# Shaping a nanobody against ribosomal protein uL22

The starting design is a nanobody (VHH) that lies against a largely helical face of large ribosomal subunit protein uL22 from a Planctomycetota bacterium, using both its loops and its framework. All structures and outcomes here come from computation, not from measurement.

Target: MEFRAIHRYAHISASKARPAADLIRGQDANSALLLLRGHPSRGAAFFRKVLESAIANAGQNEAVDVNTLRVADARVDGGPLVHGRQRFRSGTMGRAMPIRRRTAHLAVVLAEGGAPEPGKEKGK

Starting design: QLQLVESGGGLVQAGGSLRLSCTASGSTNPMGWFRQGPGKEREFVAVINWSGDRTYYVDSVKGRFTISRDNAKNTLYLQMNSLKSEDTAVYYCAALGRGNDMYAYWGKGTRVTVSS

Folding the sequences together gives this model.
Amino acid sequence: MEFRAIHRYAHISASKARPAADLIRGQDANSALLLLRGHPSRGAAFFRKVLESAIANAGQNEAVDVNTLRVADARVDGGPLVHGRQRFRSGTMGRAMPIRRRTAHLAVVLAEGGAPEPGKEKGK
Amino acid sequence: QLQLVESGGGLVQAGGSLRLSCTASGSTNPMGWFRQGPGKEREFVAVINWSGDRTYYVDSVKGRFTISRDNAKNTLYLQMNSLKSEDTAVYYCAALGRGNDMYAYWGKGTRVTVSS
């Protein structure tokens, strides 16, 4: 069973968000959460909220033990440019000249894979 | 409320070794080490899951640092070998509580200074 959360049109560029996605992909959900809570980047702050939402979605199901969840996927897709703020050019066509800002879609997929994988990387 | 107390910091020469400890006042889920160097933002160093069978490290310490835990003593360790001047920082112990607690608890930190 999989549980998902997505933050579409997040006000962060894909390139700034990807390091946080790469950091958490494949980790236990709880370990990923601790990692993101201690990491000061904007990408970590965005992914922390998406991860928390995915965990909360999983917790709605009484049969799910959230402590067994793993980050099966963490994705960043480029989004459209959006208006961040506007400026006017004096003496031009009289229209606002918007400054466009990059966006990204940030997704986390948690998997309930049964028991944690025992002992494969013990002591690393 | 969960309390974390670090120890083991100090002054060490480059190339040397140091072992940090962190004792928790109760059971924890993952535990980890973070550090903040002079004039730098806090960064992730290592994290270990509650059973101790999965560990994750920042690339700059892989092969030099080893995280471990002793759940009977509620204690987290960081063995730091081949220390470099860039490892100079205040090292913080962090943990999540057991269960569905999403709140992170932090120690006050222990200072590590690596002289060149």

Numbering runs sequentially along each chain and follows no antibody scheme. Binder Pro30, Phe34 and Leu96 gather around target Leu34, while binder Phe44 and Val47 cover target Leu35. Binder Met102 reaches target Leu33, Glu52 and Ile55. Among the polar contacts, binder Asn29 hydrogen-bonds to target Asn67, and binder Arg54 forms a salt bridge with target Asp28.

## The edges around CDR2 and CDR3

Step 1. What does T55W do?

Result: A large predicted loss. Binder Thr55 has no lasting contact with the target, yet with tryptophan there the nanobody cannot be placed reliably. The contacts do not explain why.

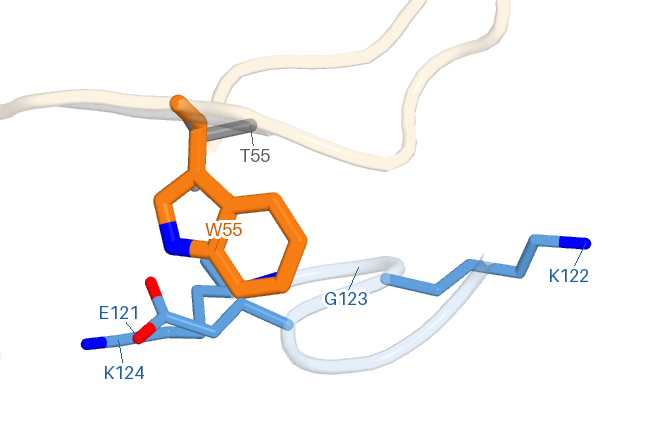
T55W overlaid on the earlier pose near target Glu121 to Lys124, with the old side chain gray, the new one orange and target residues blue. Only one of the repeated predictions is pictured each time, with dashes for its possible hydrogen bonds; the text follows the consensus of the predictions, so the two can differ.

Step 2. How does N100D fare in CDR3?

Result: Predicted affinity is essentially unchanged. Neither asparagine nor aspartate engages the target steadily, so the added charge appears to lack a partner. The edit is set aside.

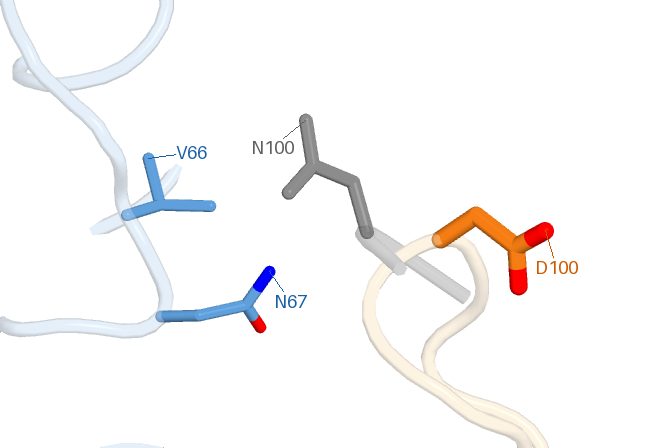
N100D beside target Val66 and Asn67.

Step 3. What follows from Y56H+A104R?

Result: The modelled interface deteriorates sharply. Binder Tyr56 originally rests on target Gln27, and binder Ala104 on target Arg37; the variant has no dependable pose. Repulsion between two arginines is plausible, but the edits are not tested separately.

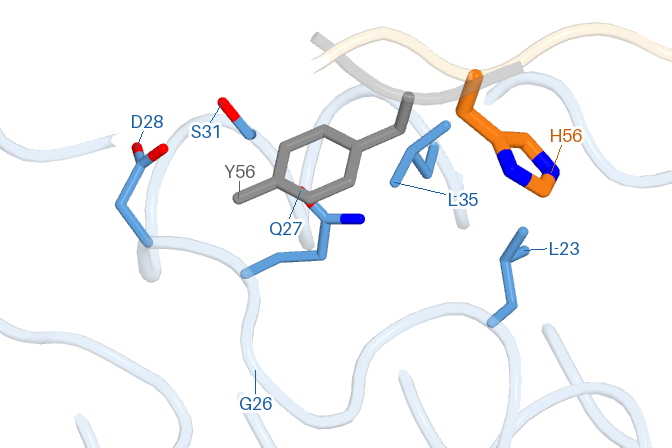
Y56H among target Leu23, Gln27, Asp28, Ser31 and Leu35.

Step 4. What about N100M?

Result: The edit is computed to be neutral. Unlike asparagine, methionine reaches target Val66, and binder Val47 picks up target Leu34. Extra contact does not always bring a gain, and the starting design remains the best design so far.

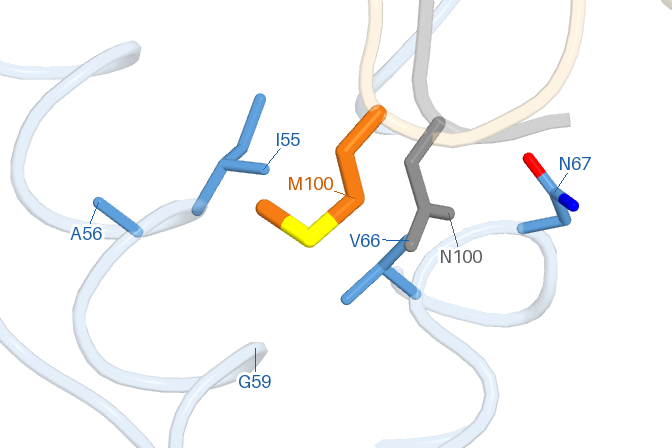
N100M with target Ile55, Val66 and Asn67.

## CDR1 and the surroundings of target Leu34

Step 5. What happens with A95I+L96S?

Result: Predicted affinity falls steeply. Binder Ala95 originally grazes target Leu34, and binder Leu96 lies against target Asn30, Leu33 and Leu34. With one side chain enlarged and the other made small and polar, no reliable complex emerges. Either edit could be responsible.

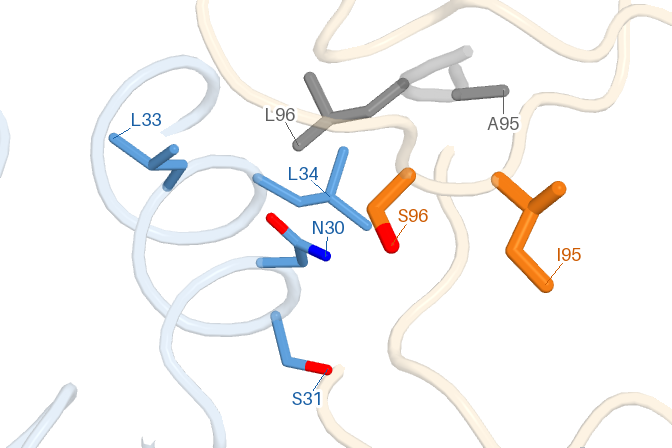
A95I+L96S facing target Asn30, Ser31, Leu33 and Leu34.

Step 6. How does G32L+T55A turn out?

Result: The pair is computed to be strongly unfavorable. Binder Gly32 only brushes target Leu34 and binder Thr55 holds no steady contact, yet the variant's placement is uncertain. There may be no room for leucine where glycine sits, although T55A could also contribute.

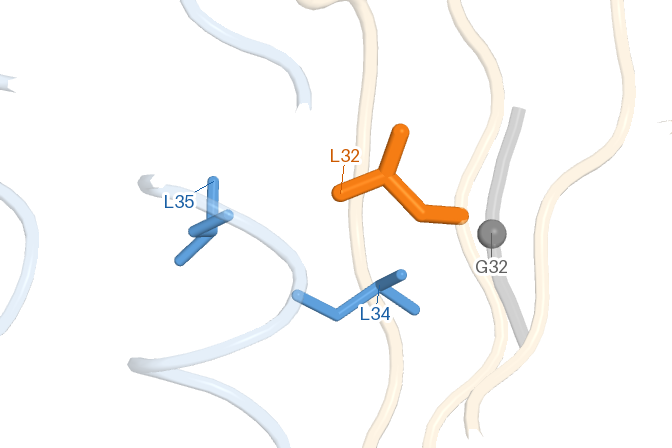
G32L near target Leu34 and Leu35.

Step 7. What does P30A do in CDR1?

Result: The modelled interface improves. Alanine keeps proline's contacts with target Asn30 and Leu34 but gives up target Ser31. Removing the ring frees the backbone, which may let the loop settle more comfortably. This becomes the best design so far.

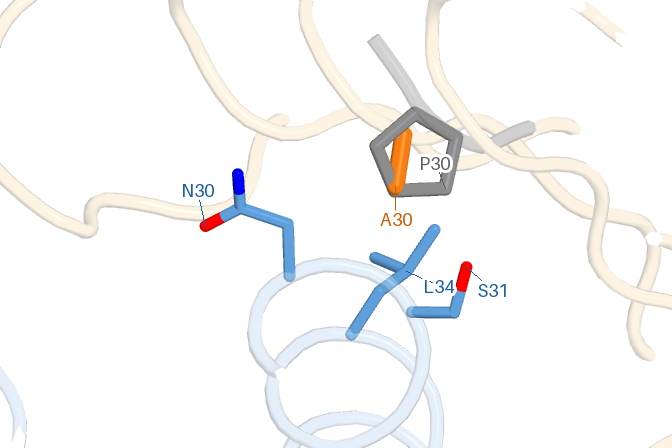
P30A against target Asn30, Ser31 and Leu34.

Step 8. What comes of adding N29L+G32V+Y56N+A95Y?

Result: A large predicted loss. In the best design so far, binder Asn29 hydrogen-bonds to target Asn30 and Asn67, and binder Tyr56 to target Asp28. The variant has no trustworthy pose. Leucine cannot make asparagine's side-chain bonds, and bulk at binder positions 32 and 95 may crowd target Leu34, but no single cause is isolated.

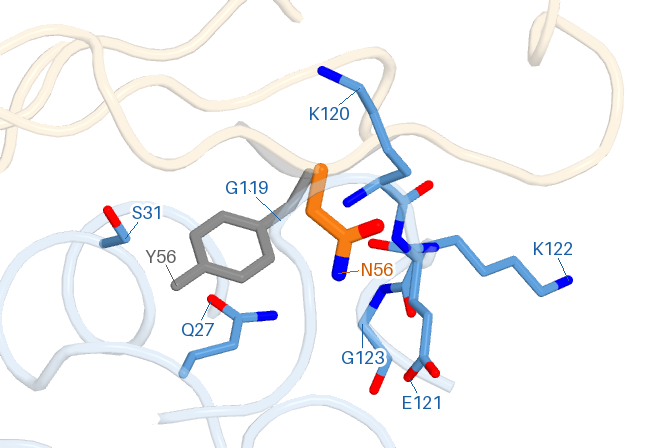
Y56N overlaid on the earlier pose, with target Gln27, Ser31 and Gly119 to Gly123.

Step 9. How does N29Y+N49R compare?

Result: Predicted affinity falls sharply. Binder Tyr29 still bonds to target Asn67 but loses the hydrogen bond to target Asn30. Binder Arg49 presses on target Asp28, which asparagine only skims. Elsewhere, binder Ala30 leaves target Leu34 while binder Val47 gains target Leu35. The larger residues may disturb the seating of CDR1.

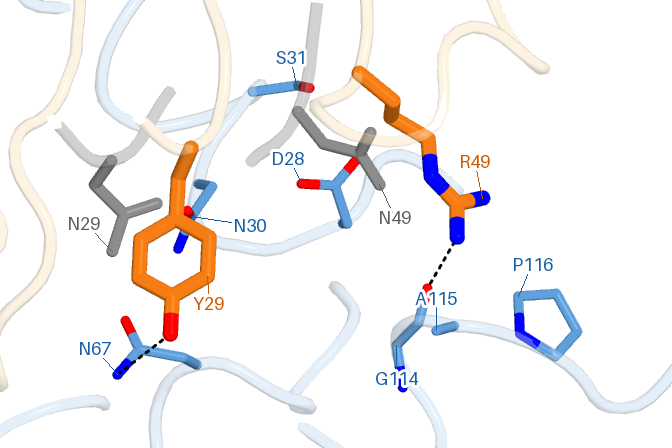
N29Y+N49R with target Asp28, Asn30, Ser31 and Asn67.

Step 10. And N29H on its own?

Result: The edit is computed to be unfavorable. Histidine also keeps the hydrogen bond to target Asn67 and drops the one to target Asn30. Binder Met102 loses target Glu52, though binder Val47 gains target Leu35. Asparagine's compact amide seems to suit this polar spot better than a ring does.

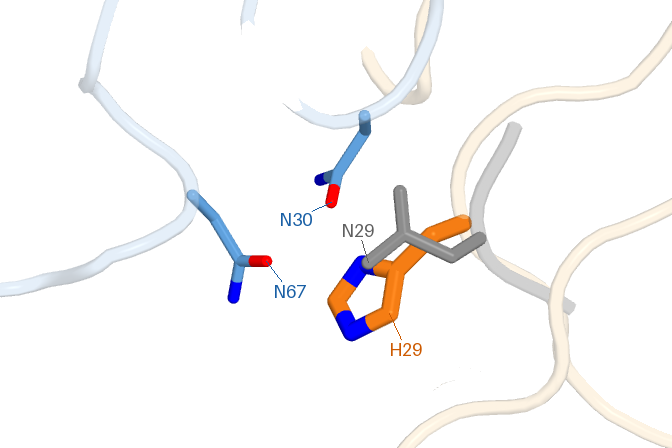
N29H near target Asn30 and Asn67.

Step 11. What is the effect of A30H+A104W?

Result: The modelled interface deteriorates severely. Binder Ala30 sits against target Asn30 and Leu34, and binder Ala104 against target Arg37. With rings at both sites, the nanobody finds no convincing position, perhaps because at least one site is too tight.

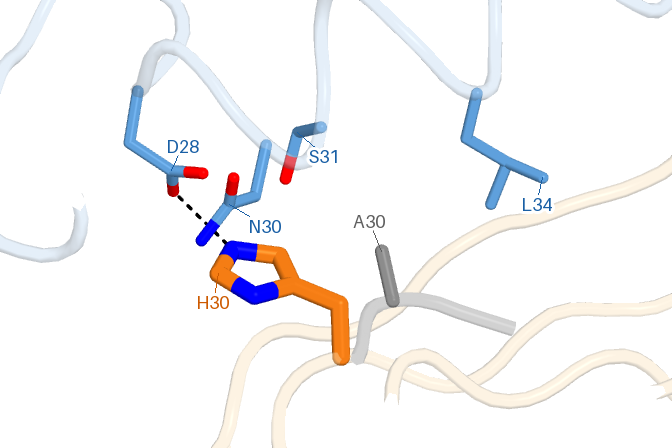
A30H beside target Asp28, Asn30, Ser31 and Leu34.

## CDR3 and the framework face

Step 12. What does Y56T+G99D+D101I+M102L bring?

Result: Predicted affinity rises. The pose shifts, and binder Ile101 meets target Asn30, Leu33 and Ile55, whereas aspartate has no steady partner. Binder Leu102 retains methionine's backbone hydrogen bond to target Arg37 and contact with target Glu52, but not those with target Leu33 and Ile55. Binder Thr56 trades tyrosine's bonds to target Asp28 for one to target Gln27, and binder position 99 stays unengaged.

Placing isoleucine on a hydrophobic patch is a plausible reason, though the credit belongs to the whole set. All four edits are carried forward.

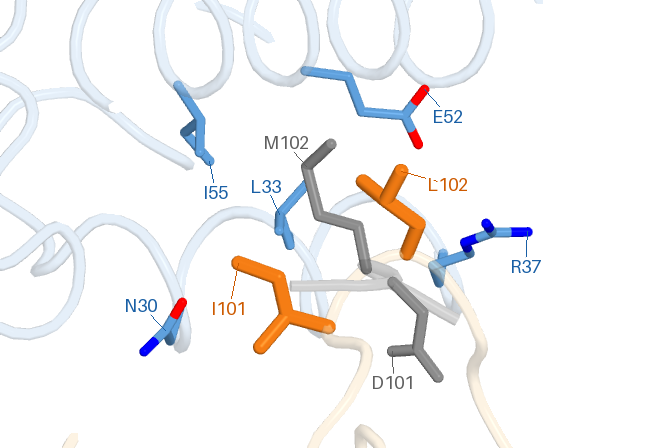
D101I+M102L with target Asn30, Leu33, Arg37, Glu52 and Ile55.

Step 13. How does V47F fare?

Result: The edit is computed to be highly unfavorable. Binder Val47 nestles against target Leu35, and phenylalanine leaves the pose unresolved. Both side chains are hydrophobic, so size or shape is the likely problem.

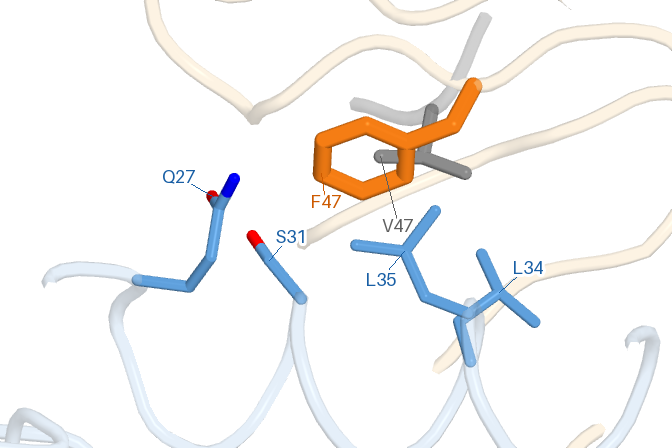
V47F facing target Gln27, Ser31, Leu34 and Leu35.

Step 14. What happens with M31I+L102I?

Result: A large predicted loss. Before the edits, binder Met31 grazes target Leu34, and binder Leu102 engages target Arg37 and Glu52; afterward, no reliable arrangement appears. Isoleucine branches close to the backbone and might fit poorly at either site.

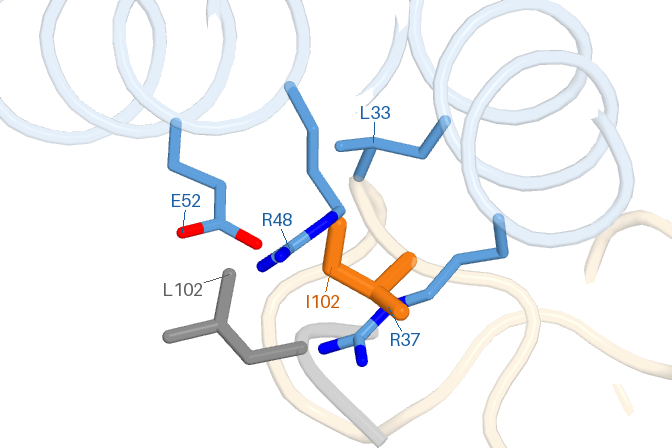
L102I overlaid on the earlier pose, with target Leu33, Arg37, Arg48 and Glu52.

Step 15. What follows from L96S+N100D?

Result: A predicted gain. Binder Ser96 gives up leucine's contacts with target Leu33 and Leu34 but hydrogen-bonds to target Asn30, while binder Asp100 has no steady partner. Binder Ala30 and Val47 gain target Ser31, and binder Arg54 bonds to target Gln27. Hydrogen bonds from binder Asn29 to target Asn67 and from binder Arg42 to target Gly38 disappear.

N100D is neutral in step 2, which points tentatively to serine, although the background differs. The loss with L96S in step 5 may therefore reflect A95I or the earlier CDR3. Both edits join the best design so far.

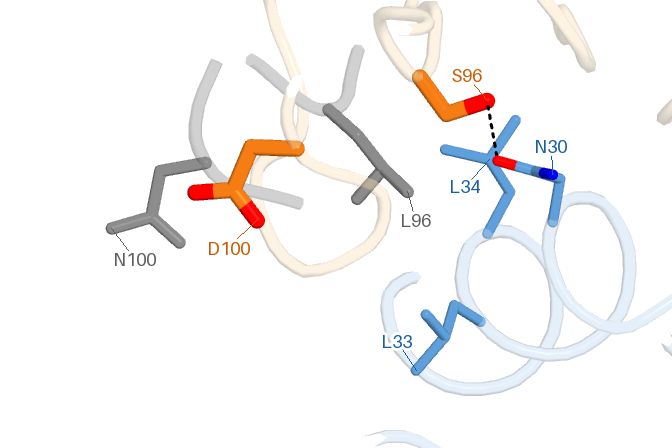
L96S+N100D with target Asn30, Leu33 and Leu34.

Step 16. How does R54T+A94W+S96T+I101W turn out?

Result: Predicted affinity falls steeply. Binder Thr54 loses arginine's hydrogen bond to target Gln27. Binder Trp101 keeps target Ile55 and Val66 but misses target Ala29, Asn30 and Leu33, which isoleucine reaches. These losses may outweigh the new packing of binder Trp94 against target Leu34 and Arg37, even though binder Thr96 preserves the bond to target Asn30.

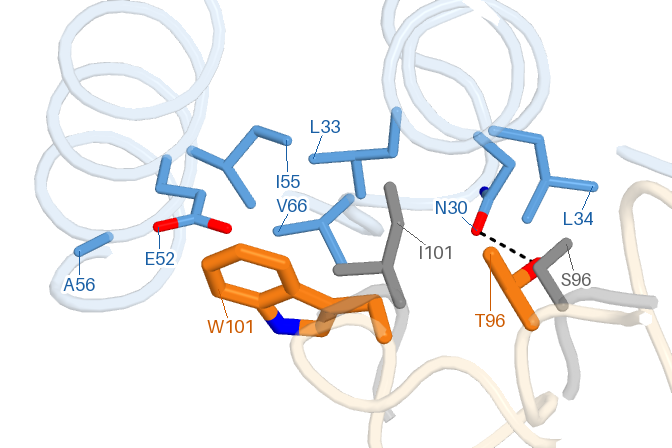
S96T+I101W among target Asn30, Leu33, Leu34, Ile55 and Val66.

Step 17. What does I48Y+Y103A do?

Result: The modelled interface deteriorates. Before and after, binder positions 48 and 103 only skim target Ser31 and Arg37, respectively. However, binder Arg54 lets go of target Gln27, and binder Asn29 switches its hydrogen bond from target Asn30 to Asn67. The effect is probably indirect, through altered support for the loops.

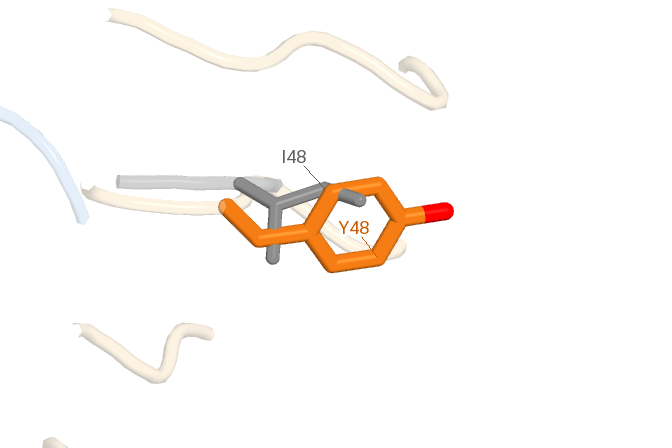
I48Y, with no target residue near enough to be drawn.

## The whole interface

The best design overall comes from step 15 and carries P30A+Y56T+L96S+G99D+N100D+D101I+M102L. It shows a large predicted gain over the start, and its interface is modelled with confidence.

Final design: QLQLVESGGGLVQAGGSLRLSCTASGSTNAMGWFRQGPGKEREFVAVINWSGDRTTYVDSVKGRFTISRDNAKNTLYLQMNSLKSEDTAVYYCAASGRDDILYAYWGKGTRVTVSS

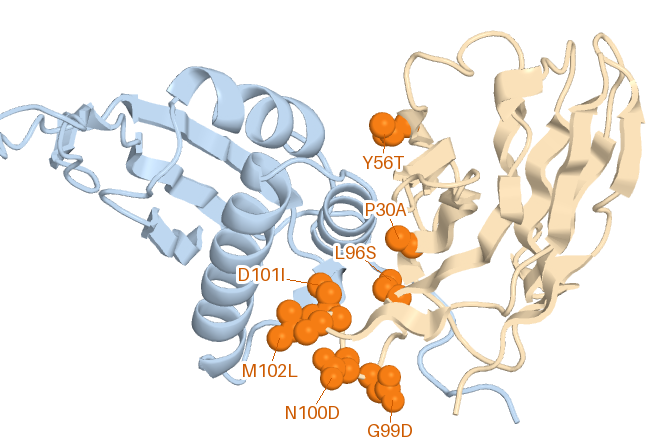
The final complex, with the target pale blue, the binder pale orange and side chains that differ from the start as orange spheres.

## What this target wants from a binder

The predictions favor compact side chains around target Asn30: binder Asn29 and Ser96 for hydrogen bonds, and binder Ala30 for close packing. They also favor polar partners for target Gln27, supplied by binder Arg54 and Thr56. Binder Arg98, never varied, adds a salt bridge to target Glu117.

For hydrophobic contact, the favored design sets binder Ile101 and Leu102 on the patch around target Ile55, with a backbone hydrogen bond from binder Leu102 to target Arg37. Binder Phe34, Phe44 and a modestly sized Val47 together cover target Leu34 and Leu35.

The predictions mainly discourage added bulk. Single edits argue against histidine at binder position 29, phenylalanine at 47 and tryptophan at 55. Combined edits suggest, less firmly, keeping binder positions 30, 32, 95 and 104 small.